Designing a nanobody against an IgE Fc receptor-like protein

The target is the low affinity immunoglobulin epsilon Fc receptor-like protein of Entelurus aequoreus: MFFSSLQANGKYIYQKGPETFKEAKDICINKFGANLVSIHNDLEHKEVLQVIRSNNGGAIVDTWIGLDDIIQEGSFVWSAGTPYVPSAFSSFAVKGNIKSKDYVYIGTGGMGCASKGSVQRPFVCA

The starting binder is a nanobody (VHH) of 122 residues: QVQLVESGGGVVQAGGSLRLSCAASGSTSSFYVLAWYRQAPGNVRRLVAAINVARNSINYEDSVRGRFTISRDNAENTVSLQMNSLKPEDTAIYYCNVFYRSSSTGWWIDSWGQGTQVTVSS

All structures and binding effects described here are predicted by computation, and none is measured. Residues are numbered sequentially along each chain, not by an antibody scheme.

The target site includes a helical stretch bearing E23, I27, N30, K31 and F32, followed by loop residue G33, with strand residues I13 to Q15 nearby. The nanobody meets it with its three variable loops, CDR1 to CDR3, and part of its framework. Each trial mutates the parent sequence, meaning the best design so far, and is compared with it.

Q: What does R55->P + N97->W do, in CDR2 and CDR3?

A: Predicted binding is greatly reduced. In the parent sequence, binder R55 hydrogen-bonds to the backbone of target F32 and G33, and binder N97 to target K31. Proline cannot donate such bonds and tryptophan may crowd the lysine, so either could be responsible. The variant has no reliable pose from which to read new contacts.

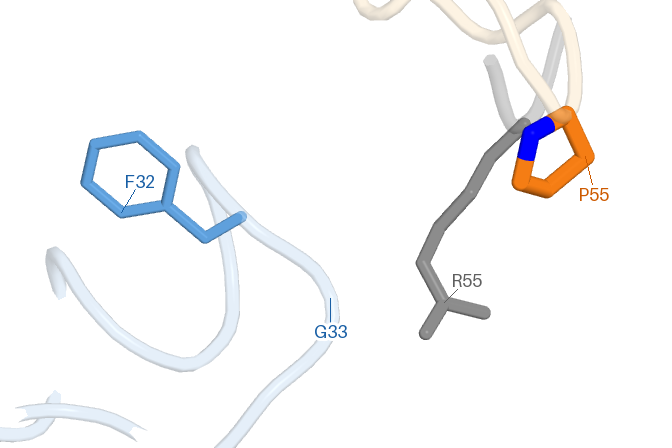
R55->P overlaid on the parent pose near target F32 and G33, with the old side chain gray, the new one orange and target residues blue. These views use one predicted model apiece and draw its polar contacts as dashes; a bond that most other predictions lack is treated as absent in the text.

Q: How does A50->W + D110->Q fare, in the same two loops?

A: It sharply reduces predicted binding and leaves the pose uncertain. Binder A50 lies against target K31, where a large ring probably lacks room. Binder D110 hydrogen-bonds to target Q15 and, through its backbone, to S4. Losing its charge may add to the damage.

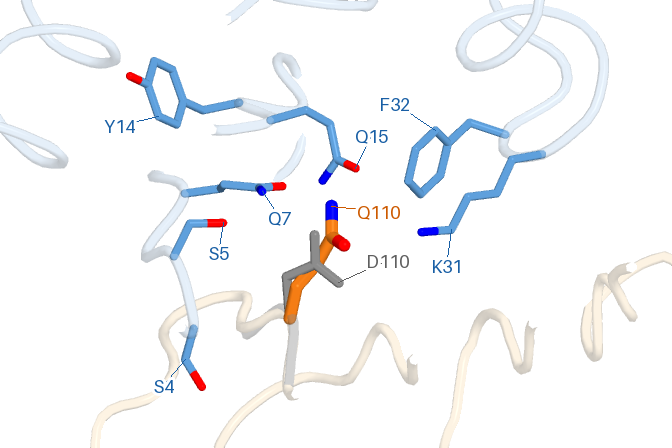
D110->Q overlaid on the parent pose, with target residues including S4, Q15 and K31.

Q: What follows from Y32->E in CDR1?

A: Predicted binding is improved, and this variant becomes the parent sequence. Neither tyrosine nor glutamate keeps a steady hold on the target, and binder W107 loses its packing against target L6, so the contacts at the mutated position do not explain the gain.

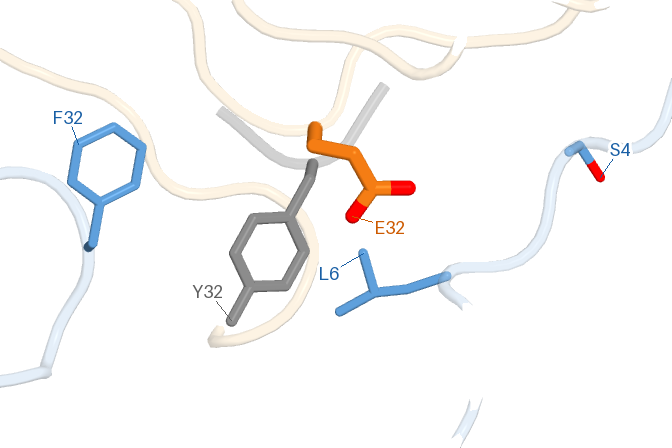
Y32->E with target S4, L6 and F32.

Q: What happens with N59->R in CDR2?

A: Predicted binding is much reduced. Binder N59 rests against target N30 and hydrogen-bonds to its backbone, whereas the arginine variant cannot be placed reliably. This lone mutation suggests that a short, neutral amide fits here in a way that a long, charged side chain cannot.

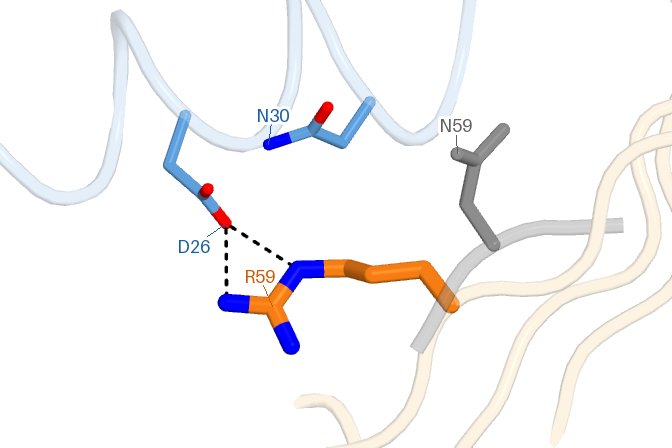
N59->R with target D26 and N30.

Q: What is the effect of N97->Q + D110->Y, both in CDR3?

A: The pair strongly reduces predicted binding, and no dependable pose emerges. In the current parent sequence, target K31 has a hydrogen bond with binder N97 and a salt bridge with binder D110, which also bonds to target Q15. Lengthening one partner and making the other a neutral ring plausibly disrupts this polar network.

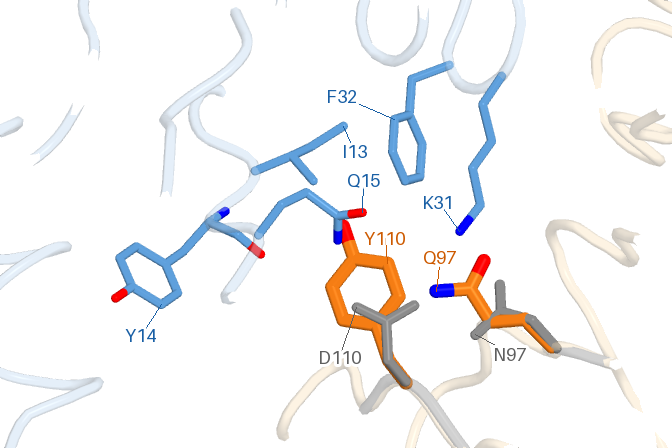
N97->Q + D110->Y overlaid on the parent pose near target Q15, K31 and F32.

Q: What about E32->Y + A50->W, in CDR1 and CDR2?

A: Predicted binding is greatly reduced, with the pose unresolved. The first mutation reverses the earlier gain, and the second again puts bulk where alanine meets target K31. Both tryptophan 50 variants fare poorly, which points to crowding, although neither tests that mutation alone.

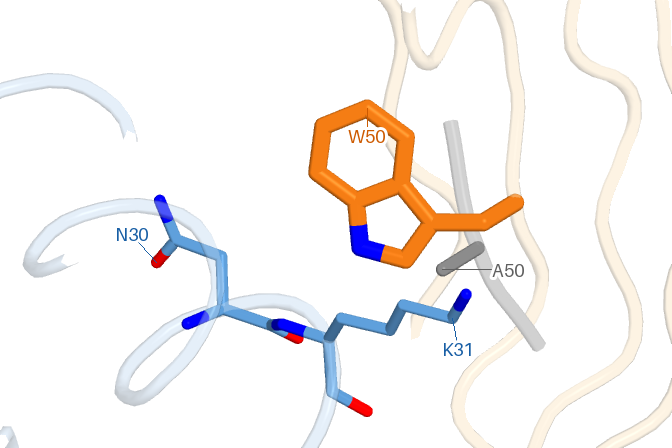
A50->W with target N30 and K31.

Q: How does the design respond to S29->N in CDR1?

A: Predicted binding is essentially unchanged, and the parent sequence stays. Neither small polar residue engages the target consistently, so there is probably little to gain or lose.

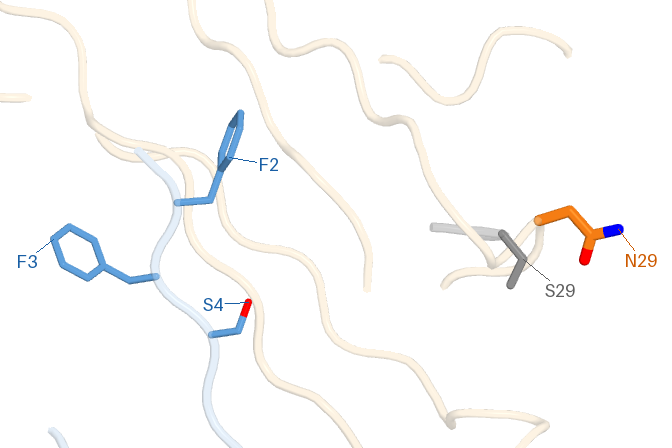
S29->N with target F2, F3 and S4.

Q: What comes of A35->I + F99->N, in CDR1 and CDR3?

A: Predicted binding is reduced by a wide margin. Binder A35 only grazes target K31, while binder F99 sits against target I13 and F32. Branched isoleucine may intrude on the lysine, or asparagine may suit the nonpolar patch poorly. Without a trustworthy pose, both remain guesses.

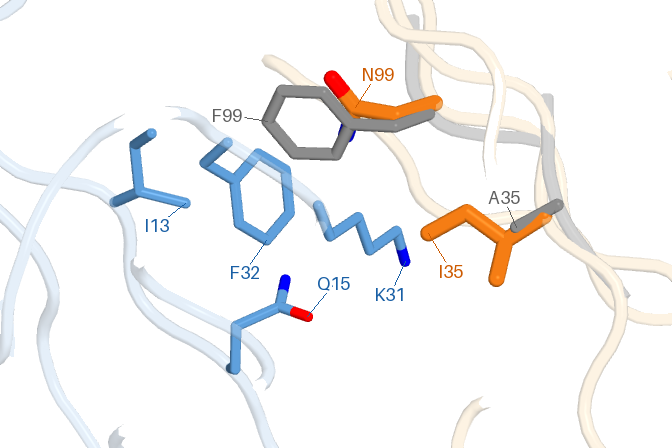
A35->I + F99->N overlaid on the parent pose near target I13, K31 and F32.

Q: What does A50->K + R55->G do within CDR2?

A: It severely reduces predicted binding, and the binder finds no clear placement. Lysine replaces the alanine that touches target K31, probably bringing both crowding and charge repulsion. Glycine also removes the side chain that lies against target G33.

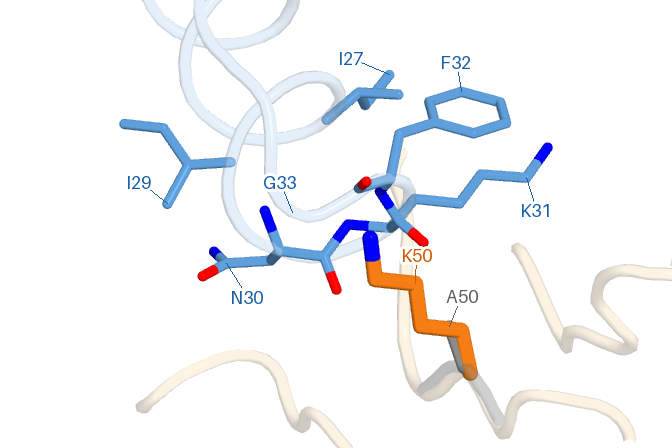
A50->K overlaid on the parent pose, with target residues including I27, N30 and K31.

Q: How does V33->L + N52->D turn out, in CDR1 and CDR2?

A: Predicted binding is far reduced, with no convincing pose. Binder V33 nestles against target K31 and F32, and binder N52 hydrogen-bonds to the K31 backbone. Leucine may be too long for that fit, and aspartate, though shaped like asparagine, lacks its hydrogen-bond donor.

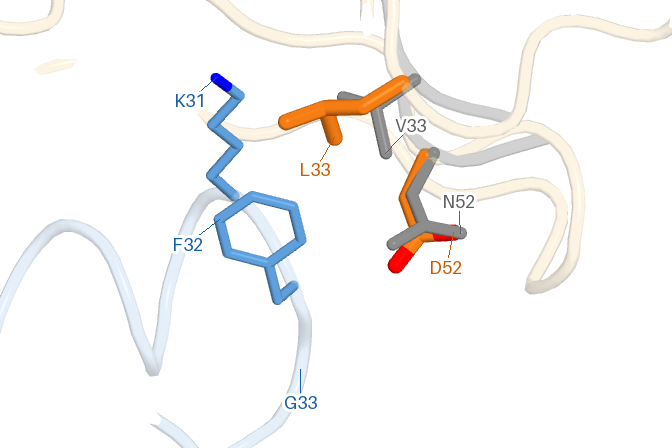
V33->L + N52->D overlaid on the parent pose near target K31, F32 and G33.

Q: What results from S27->Y + F99->L, in CDR1 and CDR3?

A: Predicted binding is greatly reduced. Binder position 27 has no lasting contact before or after. Leucine 99 still meets target F32 but no longer I13, and the pose shifts. The binder also loses the L47 backbone hydrogen bond to target E23 and the D110 salt bridge to target K31, so the cost may lie in this wider rearrangement.

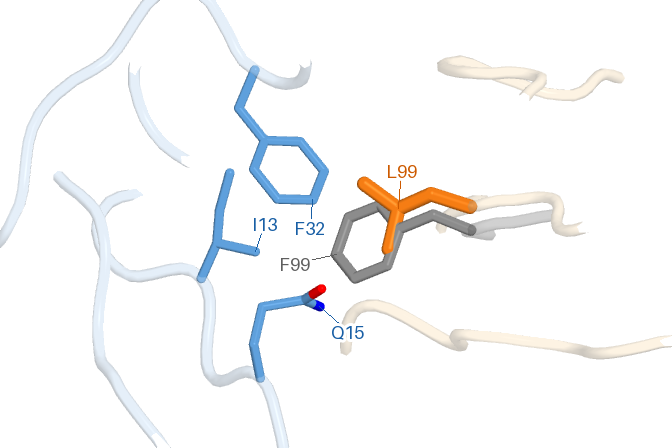
F99->L with target I13, Q15 and F32.

Q: And V33->H + S103->Q, also in CDR1 and CDR3?

A: These mutations heavily reduce predicted binding and leave the pose in doubt. Binder S103 has no stable target partner, so suspicion falls on position 33, where a polar ring replaces compact valine against target K31 and F32. The trial does not separate the two.

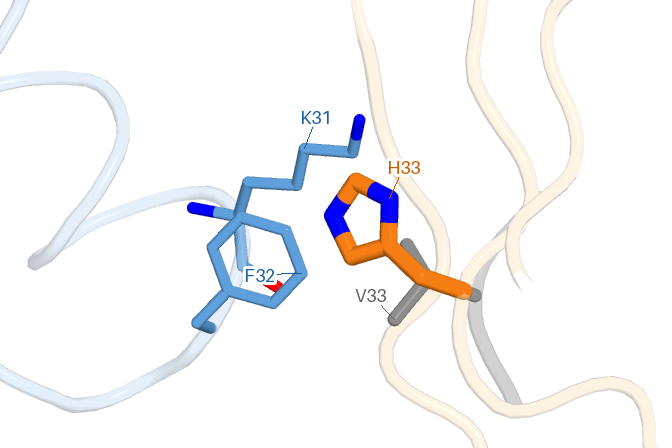
V33->H overlaid on the parent pose near target K31 and F32.

Q: What happens with L34->M in CDR1 plus S104->T in CDR3?

A: Predicted binding is about unchanged, and neither mutation is kept. Both preserve the general character of the side chain, and neither position holds a steady target contact in either design.

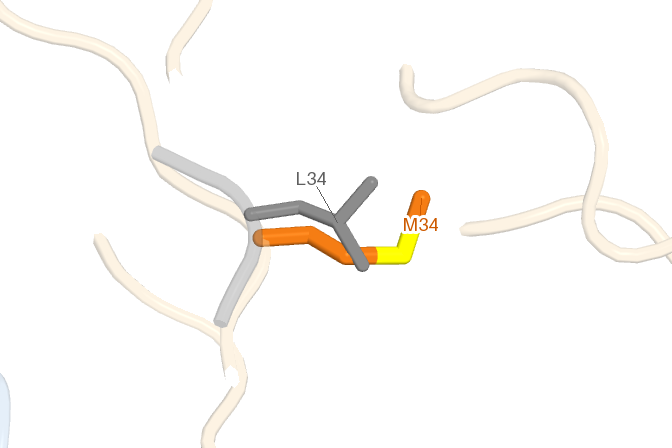
L34->M, with no target residue close enough to draw.

Q: What is the effect of S27->D in CDR1?

A: It leaves predicted binding practically unchanged, so the parent sequence stands. Neither residue makes a persistent contact. Elsewhere, binder W107 regains its packing on target L6, and binder D110 its backbone hydrogen bond to target S4. Extra contacts in a model need not mean a better design.

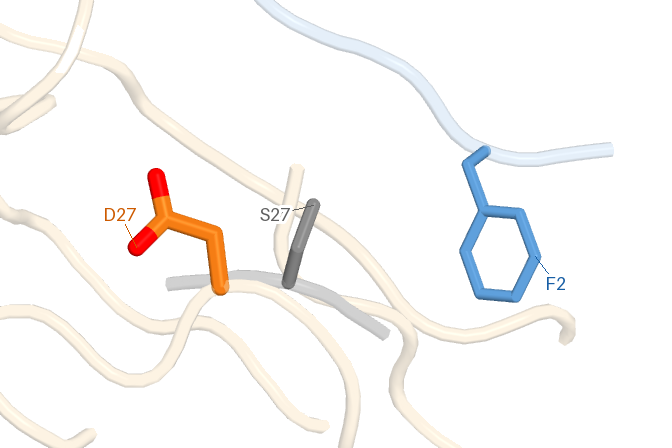
S27->D with target F2.

Q: How does N59->Q + S103->E fare, in CDR2 and CDR3?

A: Predicted binding is sharply reduced, and the complex cannot be modelled with confidence. Glutamine keeps the amide with which binder N59 bonds to the target N30 backbone, but carries it one carbon farther out. Together with the arginine result, this suggests that length matters, though the new charge at the previously unengaged position 103 could contribute.

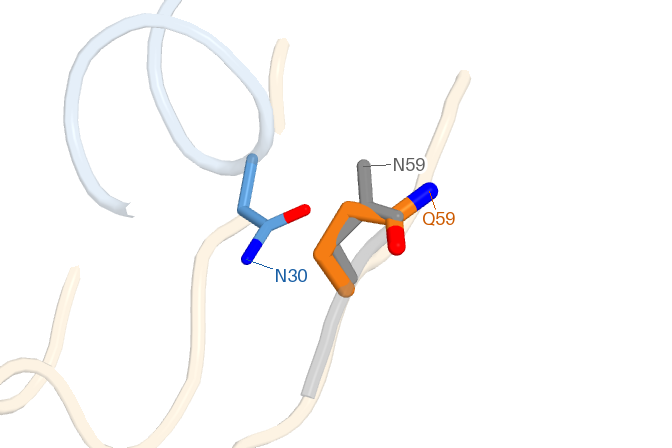
N59->Q with target N30.

Q: What follows from E32->G + D110->E, in CDR1 and CDR3?

A: Predicted binding is much reduced, without a settled pose. Glutamate keeps the charge of binder D110, but its extra length may misalign the links to target Q15 and K31. Glycine removes the favorable E32, which has no steady contact, and may loosen CDR1. Either change could matter.

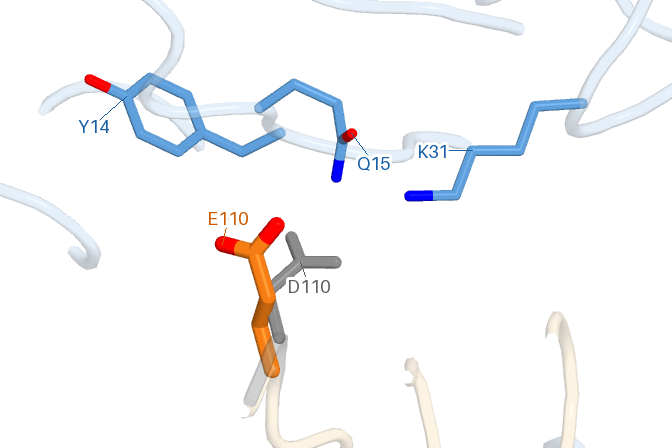
D110->E overlaid on the parent pose near target Y14, Q15 and K31.

Q: What does F31->I + R101->Q do, in CDR1 and CDR3?

A: It improves predicted binding, and both mutations enter the parent sequence. Binder position 31 has no regular contact as either residue. Binder R101 brushes target Q7, while Q101 brushes A8. Such faint contacts explain neither the gain nor which mutation supplies it.

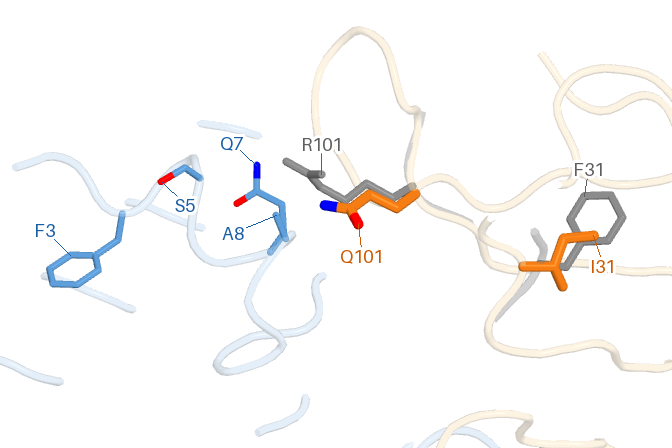
F31->I + R101->Q with target F3, S5, Q7 and A8.

Q: What comes of S57->T + F99->S, in CDR2 and CDR3?

A: Predicted binding is improved, and both mutations are carried forward. Binder position 57 has no steady contact either way. Serine 99 gives up target I13, still touches F32 and adds a hydrogen bond to K31. The pose shifts: binder T105 gains a backbone hydrogen bond to target N9, binder W107 settles against target N9 and Q50, and binder L47 leaves target N30. A small hydroxyl side chain may fit beside the lysine where asparagine and leucine do not, but each was tested alongside a different mutation.

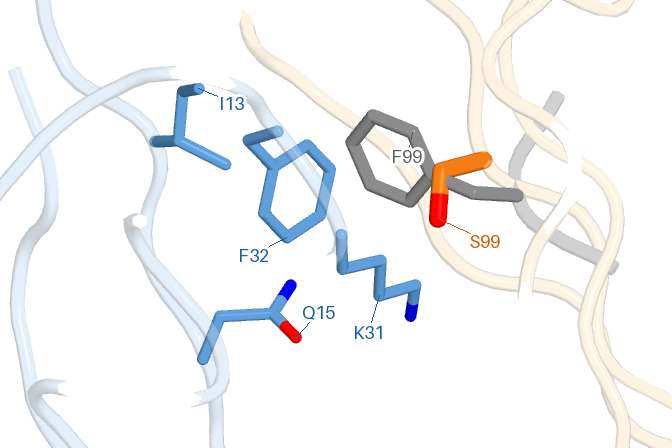
F99->S with target I13, Q15, K31 and F32.

The best design overall carries F31->I + Y32->E + S57->T + F99->S + R101->Q. Its predicted binding is greatly improved over the start, and its interface is modelled with confidence.

Its sequence is: QVQLVESGGGVVQAGGSLRLSCAASGSTSSIEVLAWYRQAPGNVRRLVAAINVARNTINYEDSVRGRFTISRDNAENTVSLQMNSLKPEDTAIYYCNVSYQSSSTGWWIDSWGQGTQVTVSS

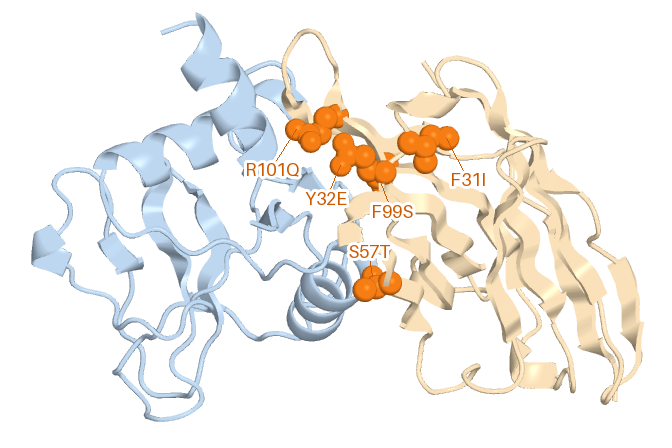
The whole final complex, with the target pale blue, the binder pale orange and side chains that differ from the start as orange spheres.

The predictions favor a binder that closely surrounds target K31. Binder Y37, N97 and S99 offer it hydrogen bonds, and D110 supplies a short acidic side chain that also bonds to target Q15. Compact V33 and A50, along with L47, provide nonpolar packing. In CDR2, the short amides N52 and N59 join R55 in bonding to the target backbone from N30 to G33.

Around this center, the favored design pairs binder R46 with target E23 and lays large aromatic rings on the neighboring surface: binder W108 on target G10, I13 and F32, and binder W107 on target N9, Q50, V51 and S54. Glutamate is preferred to tyrosine at binder position 32, even without a steady contact.

The predictions argue against longer side chains at binder position 59 and, on the evidence of paired mutations only, against added bulk at 33, 35, 50 or 97 and replacement of N52, R55 or D110. They favor keeping the close fit around the target lysine, with a small hydrogen-bonding residue at binder position 99.